# Nanobody design against a helix-turn-helix transcriptional regulator

The target is a helix-turn-helix transcriptional regulator from Sphingomonadales.

Target sequence: MRNCLRDLRKARGLNQVELAEAIEVSRQTIIAMEADKYDPSLPMAYRLAAYFDVPVEELFFNSWRKVEGASPSSVPPVLRPAARSAHRRR

Starting nanobody, numbered sequentially from its first residue: EVQLVESGGGVVQPGGSLRLSCAASGSIAGADALAWYRQAPGKQRELVALILRSDRTLSADSVKGRFTISRVNAKDTVYLQMNSLRPEDTALYYCYMLLLTNEGRFEYWGQGTLVTVSS

Predicted complex (target, then binder):
């Protein structure tokens, strides 16, 4: 499941062992989540979200959420294919 | 191929203030996270401050109460207000953008802007 767990952990100055201890999970579980190789249970997702004081949807991103501007969950406009090379190179 | 360009670095006295800017070549409104990192000489790059889509922020303990990350989506610009600067804040400061998509996780980095805190 796609997430920003690594970014939030680094914002708190924690290594993976320290976060694992704080959340009472294995270090391997933290590693797997940060690599997008683990789908947490809903209780675990809420526990992590509460630890960081953010909504669960901000930690584990919902690809169905509405996106500001033109498109749902597709690649955001800032990542649009390079159809206008001159603008992209400036 | 998002380009991020930082500006606003320079030399400042201890206790002084600086405001860093990061201009994106495209919209930042869809970013899942925006952040500032820094790298001091001989040290690893560290995250300084992060802002989520909801404008919730997190900061490193070393800068809490002194640095504030913000963004203005209409300008496609991310800011770092740095107050009460100390010599240990001397570093190259990088803008960072995170996008999560159906294709994966994408990270974009600026070139950095140098901040030197010295009397």
């Amino acid at each position: 499941m796609r997430n920003c767990l690594r970014d939030l952990r680094k914002a708190r100055g924690l290594n993976q062992v320290e976060l694992a201890e704080a959340i009472e999970v294995s270090r391997q579980t933290i590693i797997a989540m940060e690599a997008d190789k683990y789908d947490p249970s809903l209780p675990m997702a809420y526990r992590l979200a509460a630890y960081f004081d953010v909504p669960v949807e901000e930690l584990f991103f919902n690809s169905w959420r509405k996106v500001e501007g033109a498109s749902p969950s597709s690649v955001p406009p800032v990542l649009r294919p390079a159809a206008r090379s001159a603008h992209r190179r400036r | 191929e998002v380009q991020l360009v930082e500006s606003g670095g320079g030399v400042v006295q201890p206790g002084g203030s600086l405001r860093l800017s990061c201009a994106a070549s495209g919209s930042i409104a869809g970013a899942d996270a925006l952040a500032w990192y820094r790298q001091a000489p001989g040290k690893q790059r560290e995250l300084v401050a992060l802002i989520l889509r909801s404008d919730r922020t997190l900061s490193a303990d070393s800068v809490k109460g002194r640095f504030t990350i913000s963004r203005v989506n209409a300008k496609d610009t991310v800011y770092l207000q740095m107050n009460s600067l100390r010599p240990e804040d001397t570093a190259l400061y990088y803008c960072y953008m995170l996008l999560l998509t159906n294709e994966g996780r994408f990270e974009y980095w600026g070139q950095g802007t140098l901040v030197t805190v010295s009397s």

Every structure and every binding outcome below comes from computation; none has been measured.

## Round 1: D32V, R105Q, Y108M

Once D32V, R105Q and Y108M are in the sequence, affinity is predicted to be lower, so the starting design remains the best design so far. R105, in the third binding loop (CDR3), has a salt bridge with target D7 and a side-chain hydrogen bond to the backbone of target N3. Q105 keeps the N3 bond but, being uncharged, cannot keep the salt bridge, which may contribute to the loss. V32 in CDR1 gives up only a marginal contact with target R65, and position 108 touches nothing steadily in either form.

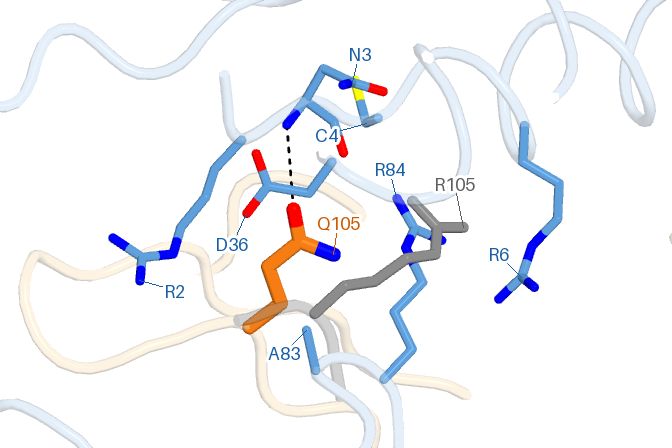
Close-up of R105Q near target residues R2, N3, R6 and D36, with the old side chain gray, the new one orange and the target blue. Each close-up shows one of several predicted models, with close polar atoms joined by dashes; some don't hold up in repeat predictions, and the text doesn't count them.

## Round 2: L50I, L98Y, N102Y

Entry for the L50I, L98Y, N102Y variant of this binder. Predicted verdict: a severely impaired binder, not carried forward. In the best design so far, L50 (CDR2) packs against target D7, L98 (CDR3) packs against target C4, and the backbone of N102 (CDR3) hydrogen-bonds to target R2. The model cannot place the variant reliably, so its new contacts can't be read. The three substitutions came together, and the fault can't be assigned to one.

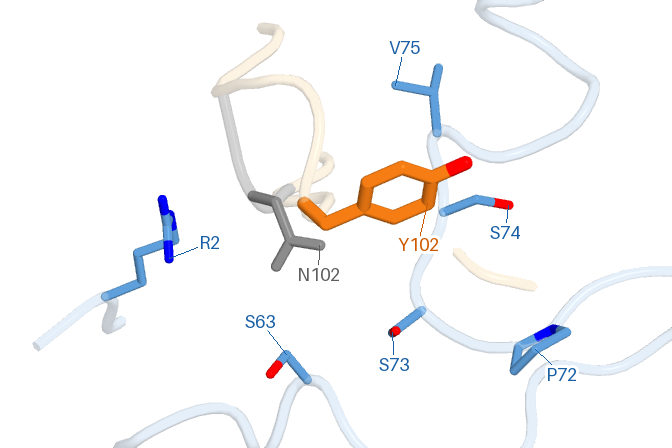
N102Y, laid onto the earlier design's pose, near target residues R2, S63 and P72.

## Round 3: T101V, G104W

Per the model, T101V with G104W probably lowers affinity for the target by a large margin, and the best design so far stands. Both residues sit in CDR3. T101 hydrogen-bonds to target R2 through its backbone, while G104 makes only marginal contact with R2. Tryptophan is far bulkier than glycine, so crowding is a possible cause, but without a dependable pose the contacts can't confirm it.

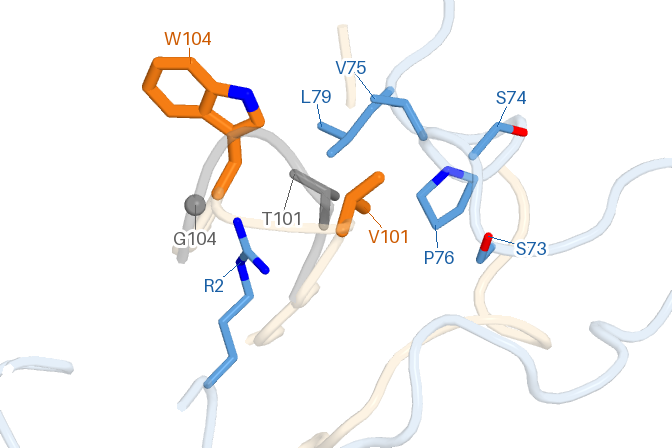
G104W and T101V, laid onto the earlier design's pose, near target residues R2, V75, P76 and L79.

## Round 4: S54H, S59R

Applied to the best design so far, S54H with S59R is predicted to be binding-neutral, and the design is left as it was. S54, in CDR2, hydrogen-bonds to target E58 through both its backbone and its side chain. H54 still hydrogen-bonds to E58 and also packs against it. Histidine is polar too, which may be why the exchange costs little. Position 59 only grazes target A11 before and after.

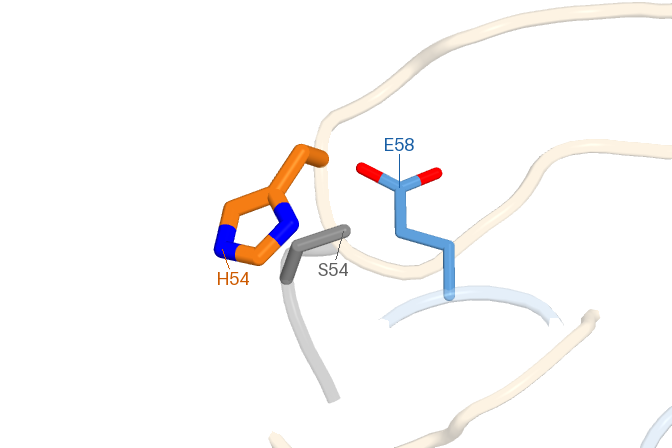
Close-up of S54H beside target residue E58.

## Round 5: G26E, L100R

On the matter of G26E with L100R, predicted binding suffers badly, and the pair is dropped. L100, in CDR3, packs on target R2, N3 and F61. R100 would bring a positive charge close to R2, also positive, and that is a plausible source of trouble. G26, in CDR1, has only slight contact with target V78. No trustworthy pose exists for the variant, so the reason stays tentative.

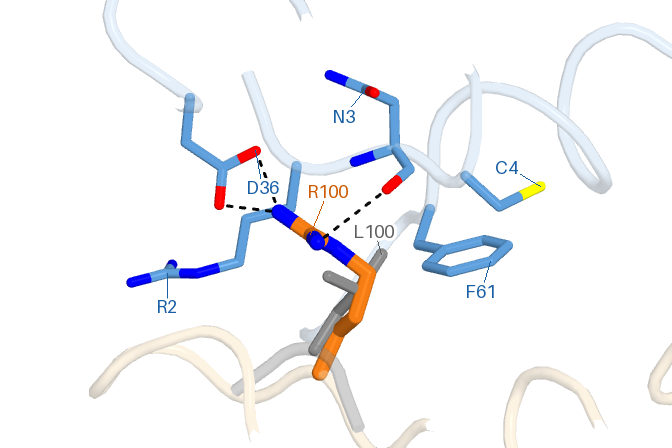
Close-up of L100R near target residues R2, N3, C4, D36 and F61.

## Round 6: L50F, S54T

The L50F, S54T variant is likely, by prediction, to bind the target far less avidly than the best design so far, which is kept. L50 packs on target D7, and S54 holds E58 by two hydrogen bonds. Phenylalanine is larger than leucine and may fit poorly at position 50, but the variant's placement is too uncertain to show this, and S54T changes at the same time.

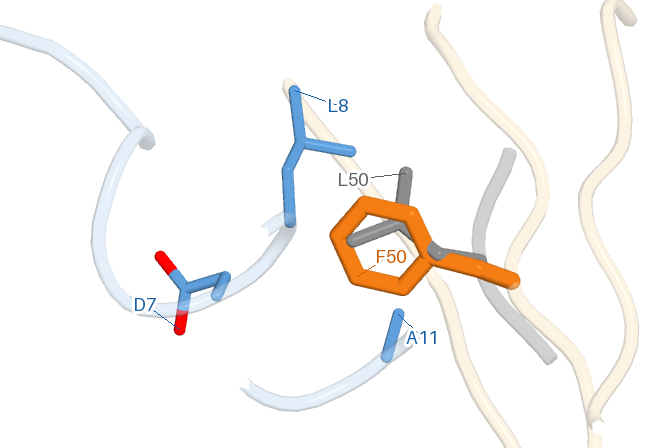
Close-up of L50F near target residues D7, L8 and A11.

## Round 7: G104Y, Y108F

Once G104Y and Y108F are in the sequence, affinity is predicted to be lower, and neither is carried forward. This time the model does place the complex. Y104 packs on target L79 and P81, where G104 had only a weak brush with R2. The binder also shifts on the target. An added contact therefore does not guarantee a better prediction, and the contacts listed do not explain the decline. Position 108 remains away from the target.

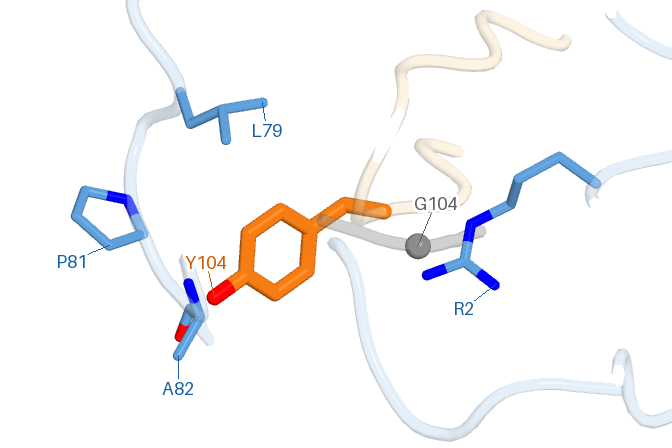
Close-up of G104Y near target residues R2, L79, P81 and A82.

## Round 8: R53K, L100Q, R105I

Entry for the R53K, L100Q, R105I variant of this binder. Predicted verdict: a severely impaired binder, so the best design so far is unchanged. R53 (CDR2) lies near target R65, a like charge that lysine would preserve. L100 packs on R2, N3 and F61, and R105 pairs with D7. Q100 is more polar than leucine, and I105 has no charge for a salt bridge. Either could matter, but no reliable pose separates them.

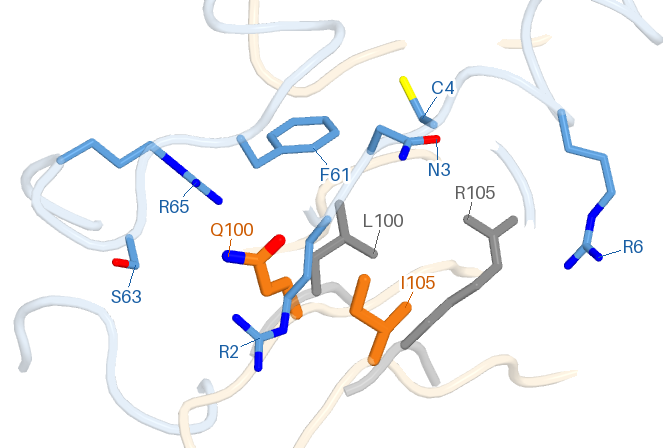
L100Q and R105I, laid onto the earlier design's pose, near target residues R2, N3, R6 and F61.

## Round 9: G30S, D32N, A33L

Per the model, G30S, D32N and A33L together probably boost affinity for the target, and this variant becomes the best design so far. All three lie in CDR1. A33 has no steady contact, whereas L33 packs on target C4 and D7. The larger hydrophobic side chain may help by filling space there. N32 only skims F61, and S30 touches nothing steadily. The binder also shifts: L50 gains packing on L8, while L52 and L58 each lose a contact. The gain belongs to the set, not to A33L alone.

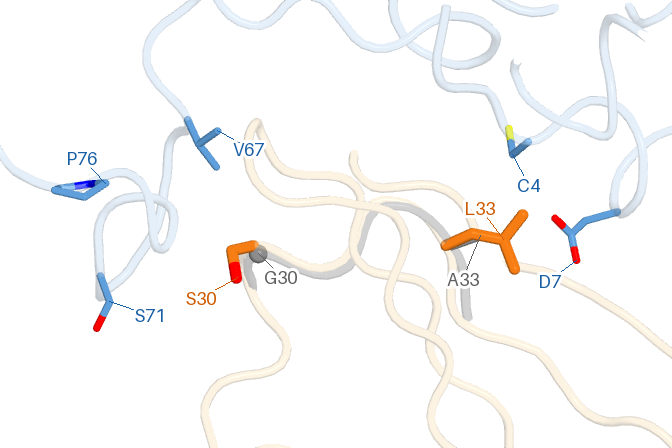
Close-up of G30S and A33L near target residues C4, D7 and V67.

## Round 10: S30G, D55G, L58Q

Applied to the best design so far, S30G, D55G and L58Q are predicted to be binding-neutral as a group, and they are not adopted. L58, in CDR2, packs on target L8 and A11. Q58 gives up that packing, and its side chain hydrogen-bonds to the backbone of F52 instead. One kind of contact may be making up for the other. G30 and G55 add little or nothing at the interface.

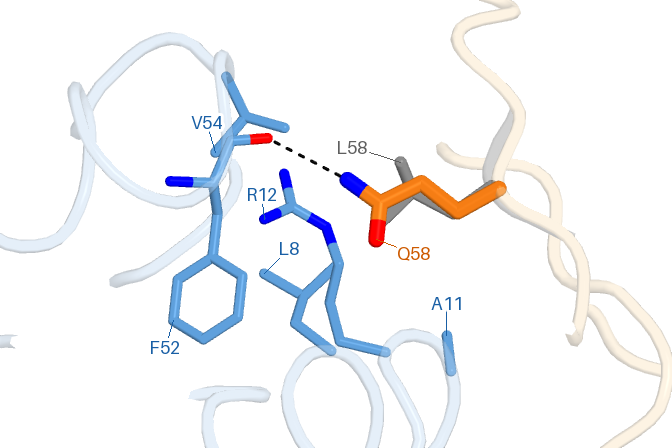
Close-up of L58Q near target residues L8, A11, R12, F52 and V54.

## Round 11: L58F, L98E

On the matter of L58F with L98E, predicted binding suffers, and the round 9 design is retained. F58 keeps the packing on L8 and A11 and adds V54. L98 packs on C4, but E98 places a negative charge near D7, which is also negative. That repulsion is a reasonable suspect. Around it, R105 trades its salt bridge with D7 for one with D36, and E107 loses its salt bridge with R6.

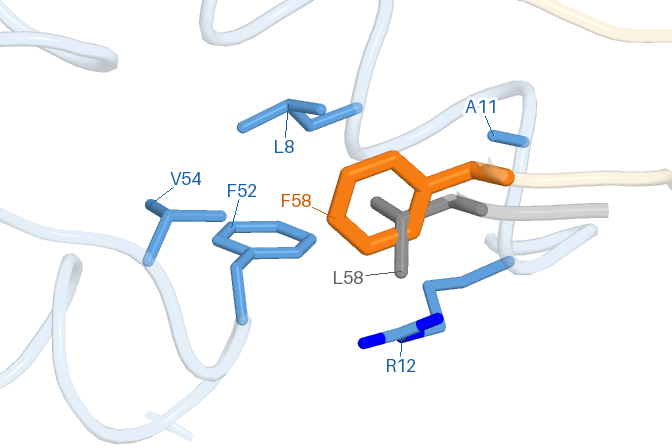
Close-up of L58F near target residues L8, A11, R12, F52 and V54.

## Round 12: R56F, L100Y

The R56F, L100Y variant is likely, by prediction, to bind the target far less avidly than the best design so far, which holds its place. R56 (CDR2) packs on target V54 and P55, and L100 packs on R2, N3 and F61. Tyrosine adds a polar hydroxyl to a side chain that sits in a partly greasy contact, which may be unwelcome. The pose is too uncertain to test that idea or to separate the two substitutions.

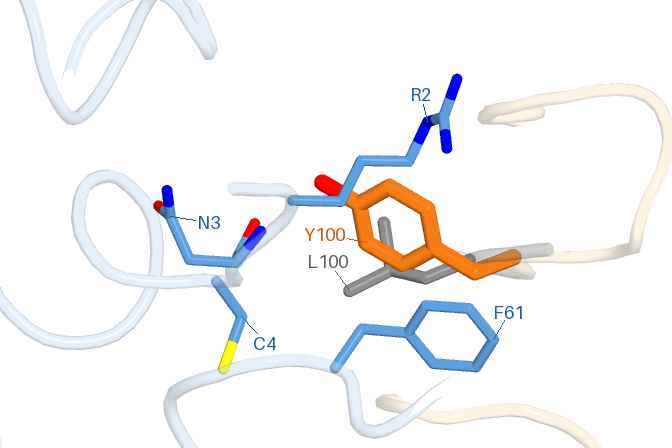
L100Y, laid onto the earlier design's pose, near target residues R2, N3, C4 and F61.

## Round 13: S27F, L52G, L100Q

Once S27F, L52G and L100Q are in the sequence, affinity is predicted to be much lower, and the set is discarded. L52 (CDR2) packs on target V54 and E58, and glycine has no side chain with which to replace that. Q100 again puts a polar group where leucine packs. S27 (CDR1) has no steady contact to lose. The model gives no dependable view of the variant's interface.

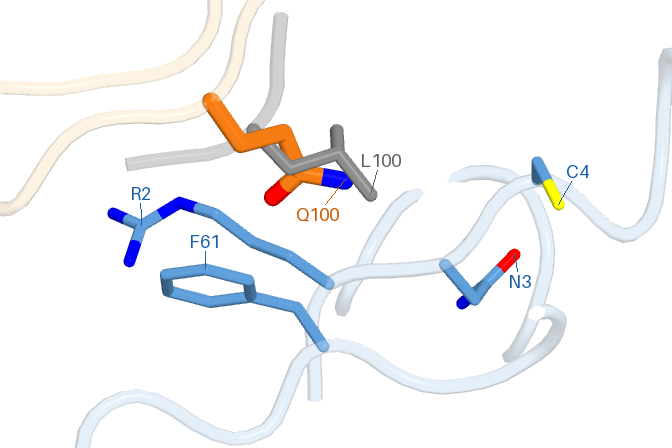
L100Q, laid onto the earlier design's pose, near target residues R2, N3, C4 and F61.

## Round 14: S30F, L100V

Entry for the S30F, L100V variant of this binder. Predicted verdict: a severely impaired binder, and the best design so far stays. F30 gains packing on target E68, G69 and A70. V100 still packs on R2 and F61 but loses N3, in keeping with its smaller size. The whole binder moves, and L98 leaves C4 for F61. The new contacts at position 30 evidently don't offset the rest in the prediction.

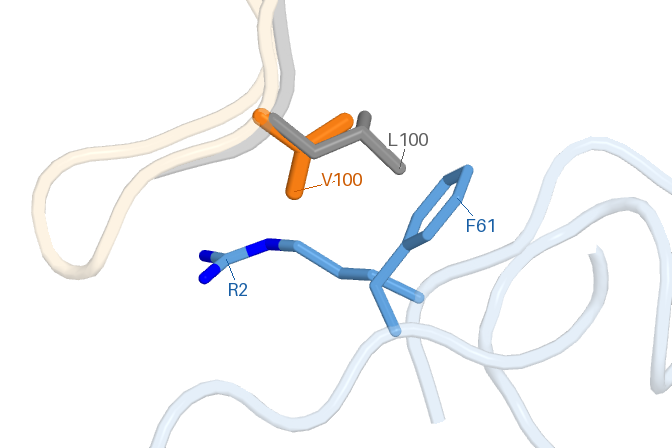
L100V in its new pose, with the old binder laid onto it, near target residues R2 and F61.

## Round 15: L33Y, L100W, E103S

Per the model, L33Y, L100W and E103S together probably lower affinity for the target greatly, and none is kept. L33 packs on C4 and D7, L100 on R2, N3 and F61, while E103 (CDR3) has only a faint contact with R2. Tryptophan is much larger than leucine and may overfill its site. With no reliable pose, that is a guess, and L33Y could be equally responsible.

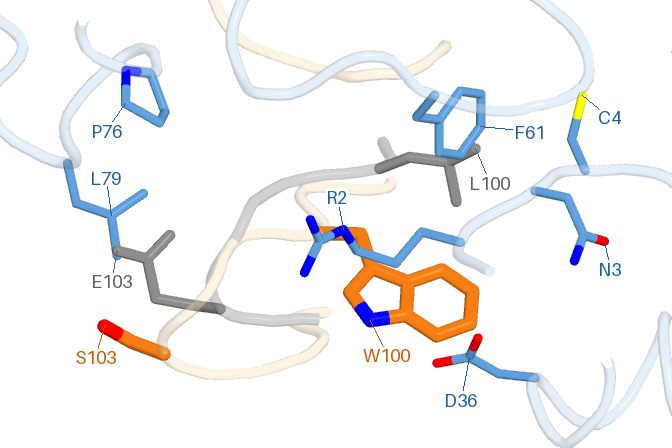
Close-up of L100W and E103S near target residues R2, N3, F61 and L79.

## Round 16: N102G, R105E

Applied to the best design so far, N102G with R105E is predicted to disfavor binding, and the design stands. G102 keeps the backbone hydrogen bond to R2. R105 loses its salt bridge with D7 and its bond to the backbone of N3. E105 packs on R2 but lies near D36, another negative charge. This reversal of charge is the likelier cause.

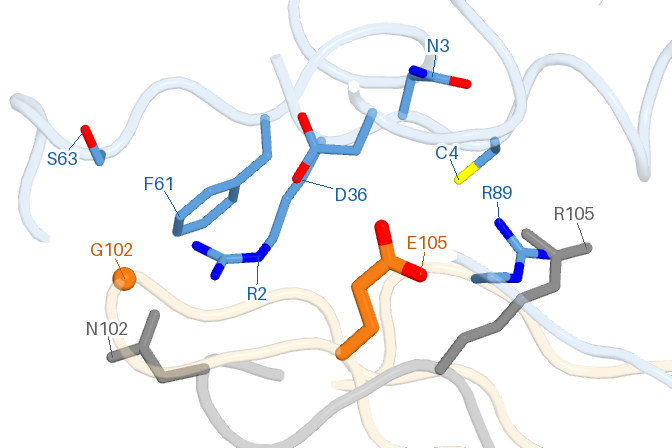
Close-up of R105E and N102G near target residues R2, N3, D36 and F61.

## Round 17: L58R, L100F

On the matter of L58R with L100F, predicted binding improves, and the variant becomes the best design so far. The side chain of R58 hydrogen-bonds to the backbone of target F52 and D53, replacing packing on L8 and A11. F100 packs on the same R2, N3 and F61 as leucine did, perhaps with more hydrophobic surface. R105 now pairs with D36 instead of D7, and L52 and R56 both lose V54. The two substitutions were never separated, so their shares are unknown.

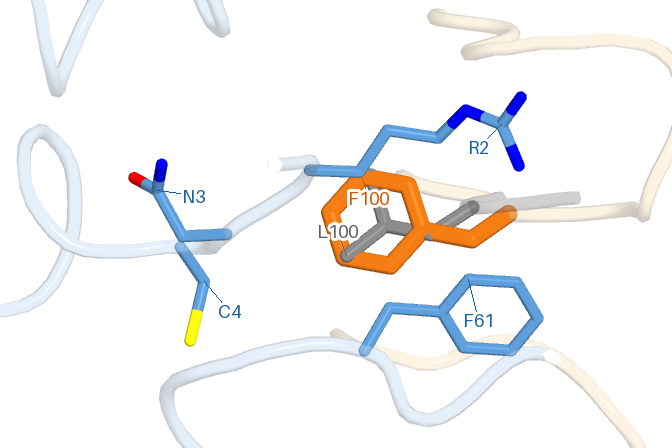
L100F in its new pose, with the old binder laid onto it, near target residues R2, N3, C4 and F61.

## Round 18: R58Q, Y96F, F100I

The R58Q, Y96F, F100I variant is likely, by prediction, to bind the target far less avidly than the best design so far, which is kept. Q58 bonds to the backbone of F52 but no longer D53. F96 (CDR3) lacks tyrosine's hydroxyl, and the hydrogen bond to R6 is gone. I100 retains all three of its neighbors. Y37 and L47, both framework residues, also lose contacts with D7. R56 gains a salt bridge with D53, evidently not enough to compensate.

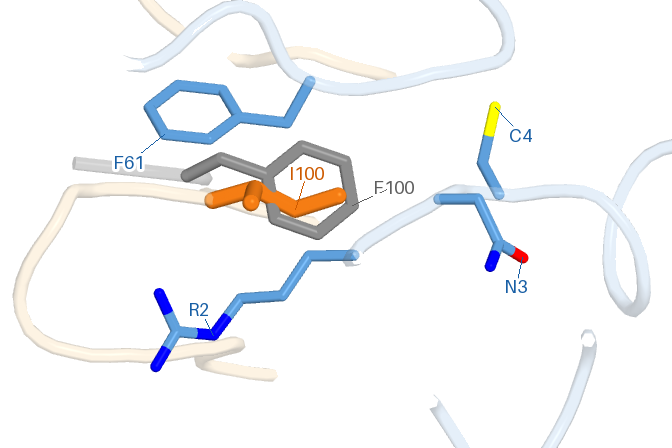
F100I in its new pose, with the old binder laid onto it, near target residues R2, N3, C4 and F61.

## The final design

The best design overall is the one from round 17, which carries G30S, D32N, A33L, L58R and L100F and is predicted to bind far better than the start.

Final sequence: EVQLVESGGGVVQPGGSLRLSCAASGSIASANLLAWYRQAPGKQRELVALILRSDRTRSADSVKGRFTISRVNAKDTVYLQMNSLRPEDTALYYCYMLLFTNEGRFEYWGQGTLVTVSS

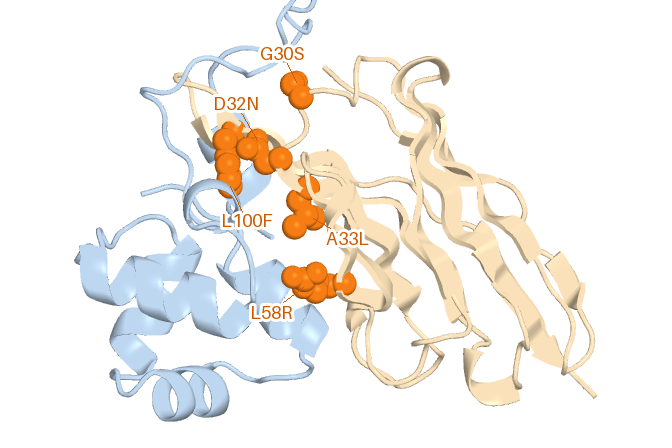
The whole final complex, with the target pale blue, the binder pale orange and the side chains that differ from the start shown as orange spheres.

## What this target wants from a binder

The predictions favor a hydrophobic side chain at position 100, against R2, N3 and F61. Phenylalanine appears in the best design, and leucine serves well before it. Arginine, glutamine, tyrosine, valine, tryptophan and isoleucine all appear in much weaker variants, though always alongside other substitutions. Being hydrophobic or aromatic is therefore not enough by itself.

At position 105 they favor arginine, which can pair with D7 or D36. Glutamine, isoleucine and glutamate all accompany losses. At position 58, side chains that hydrogen-bond to the backbone of F52 look workable: arginine is part of the best design, and glutamine is neutral in one set but present in a poor one.

Leucine is the safer choice at positions 33, 50 and 98, near C4 and D7, since every replacement tried there comes with a loss. At position 54, a polar partner for E58 suits the site: serine works and histidine is tolerated, while threonine was tried only beside L50F. Y96 is worth keeping for its bond to R6.

What to avoid, on this evidence, is negative charge near D7 and D36, and bulk at position 104, where both tryptophan and tyrosine accompany losses. Because nearly every round mixes substitutions, these are leanings of the model, best tested one change at a time.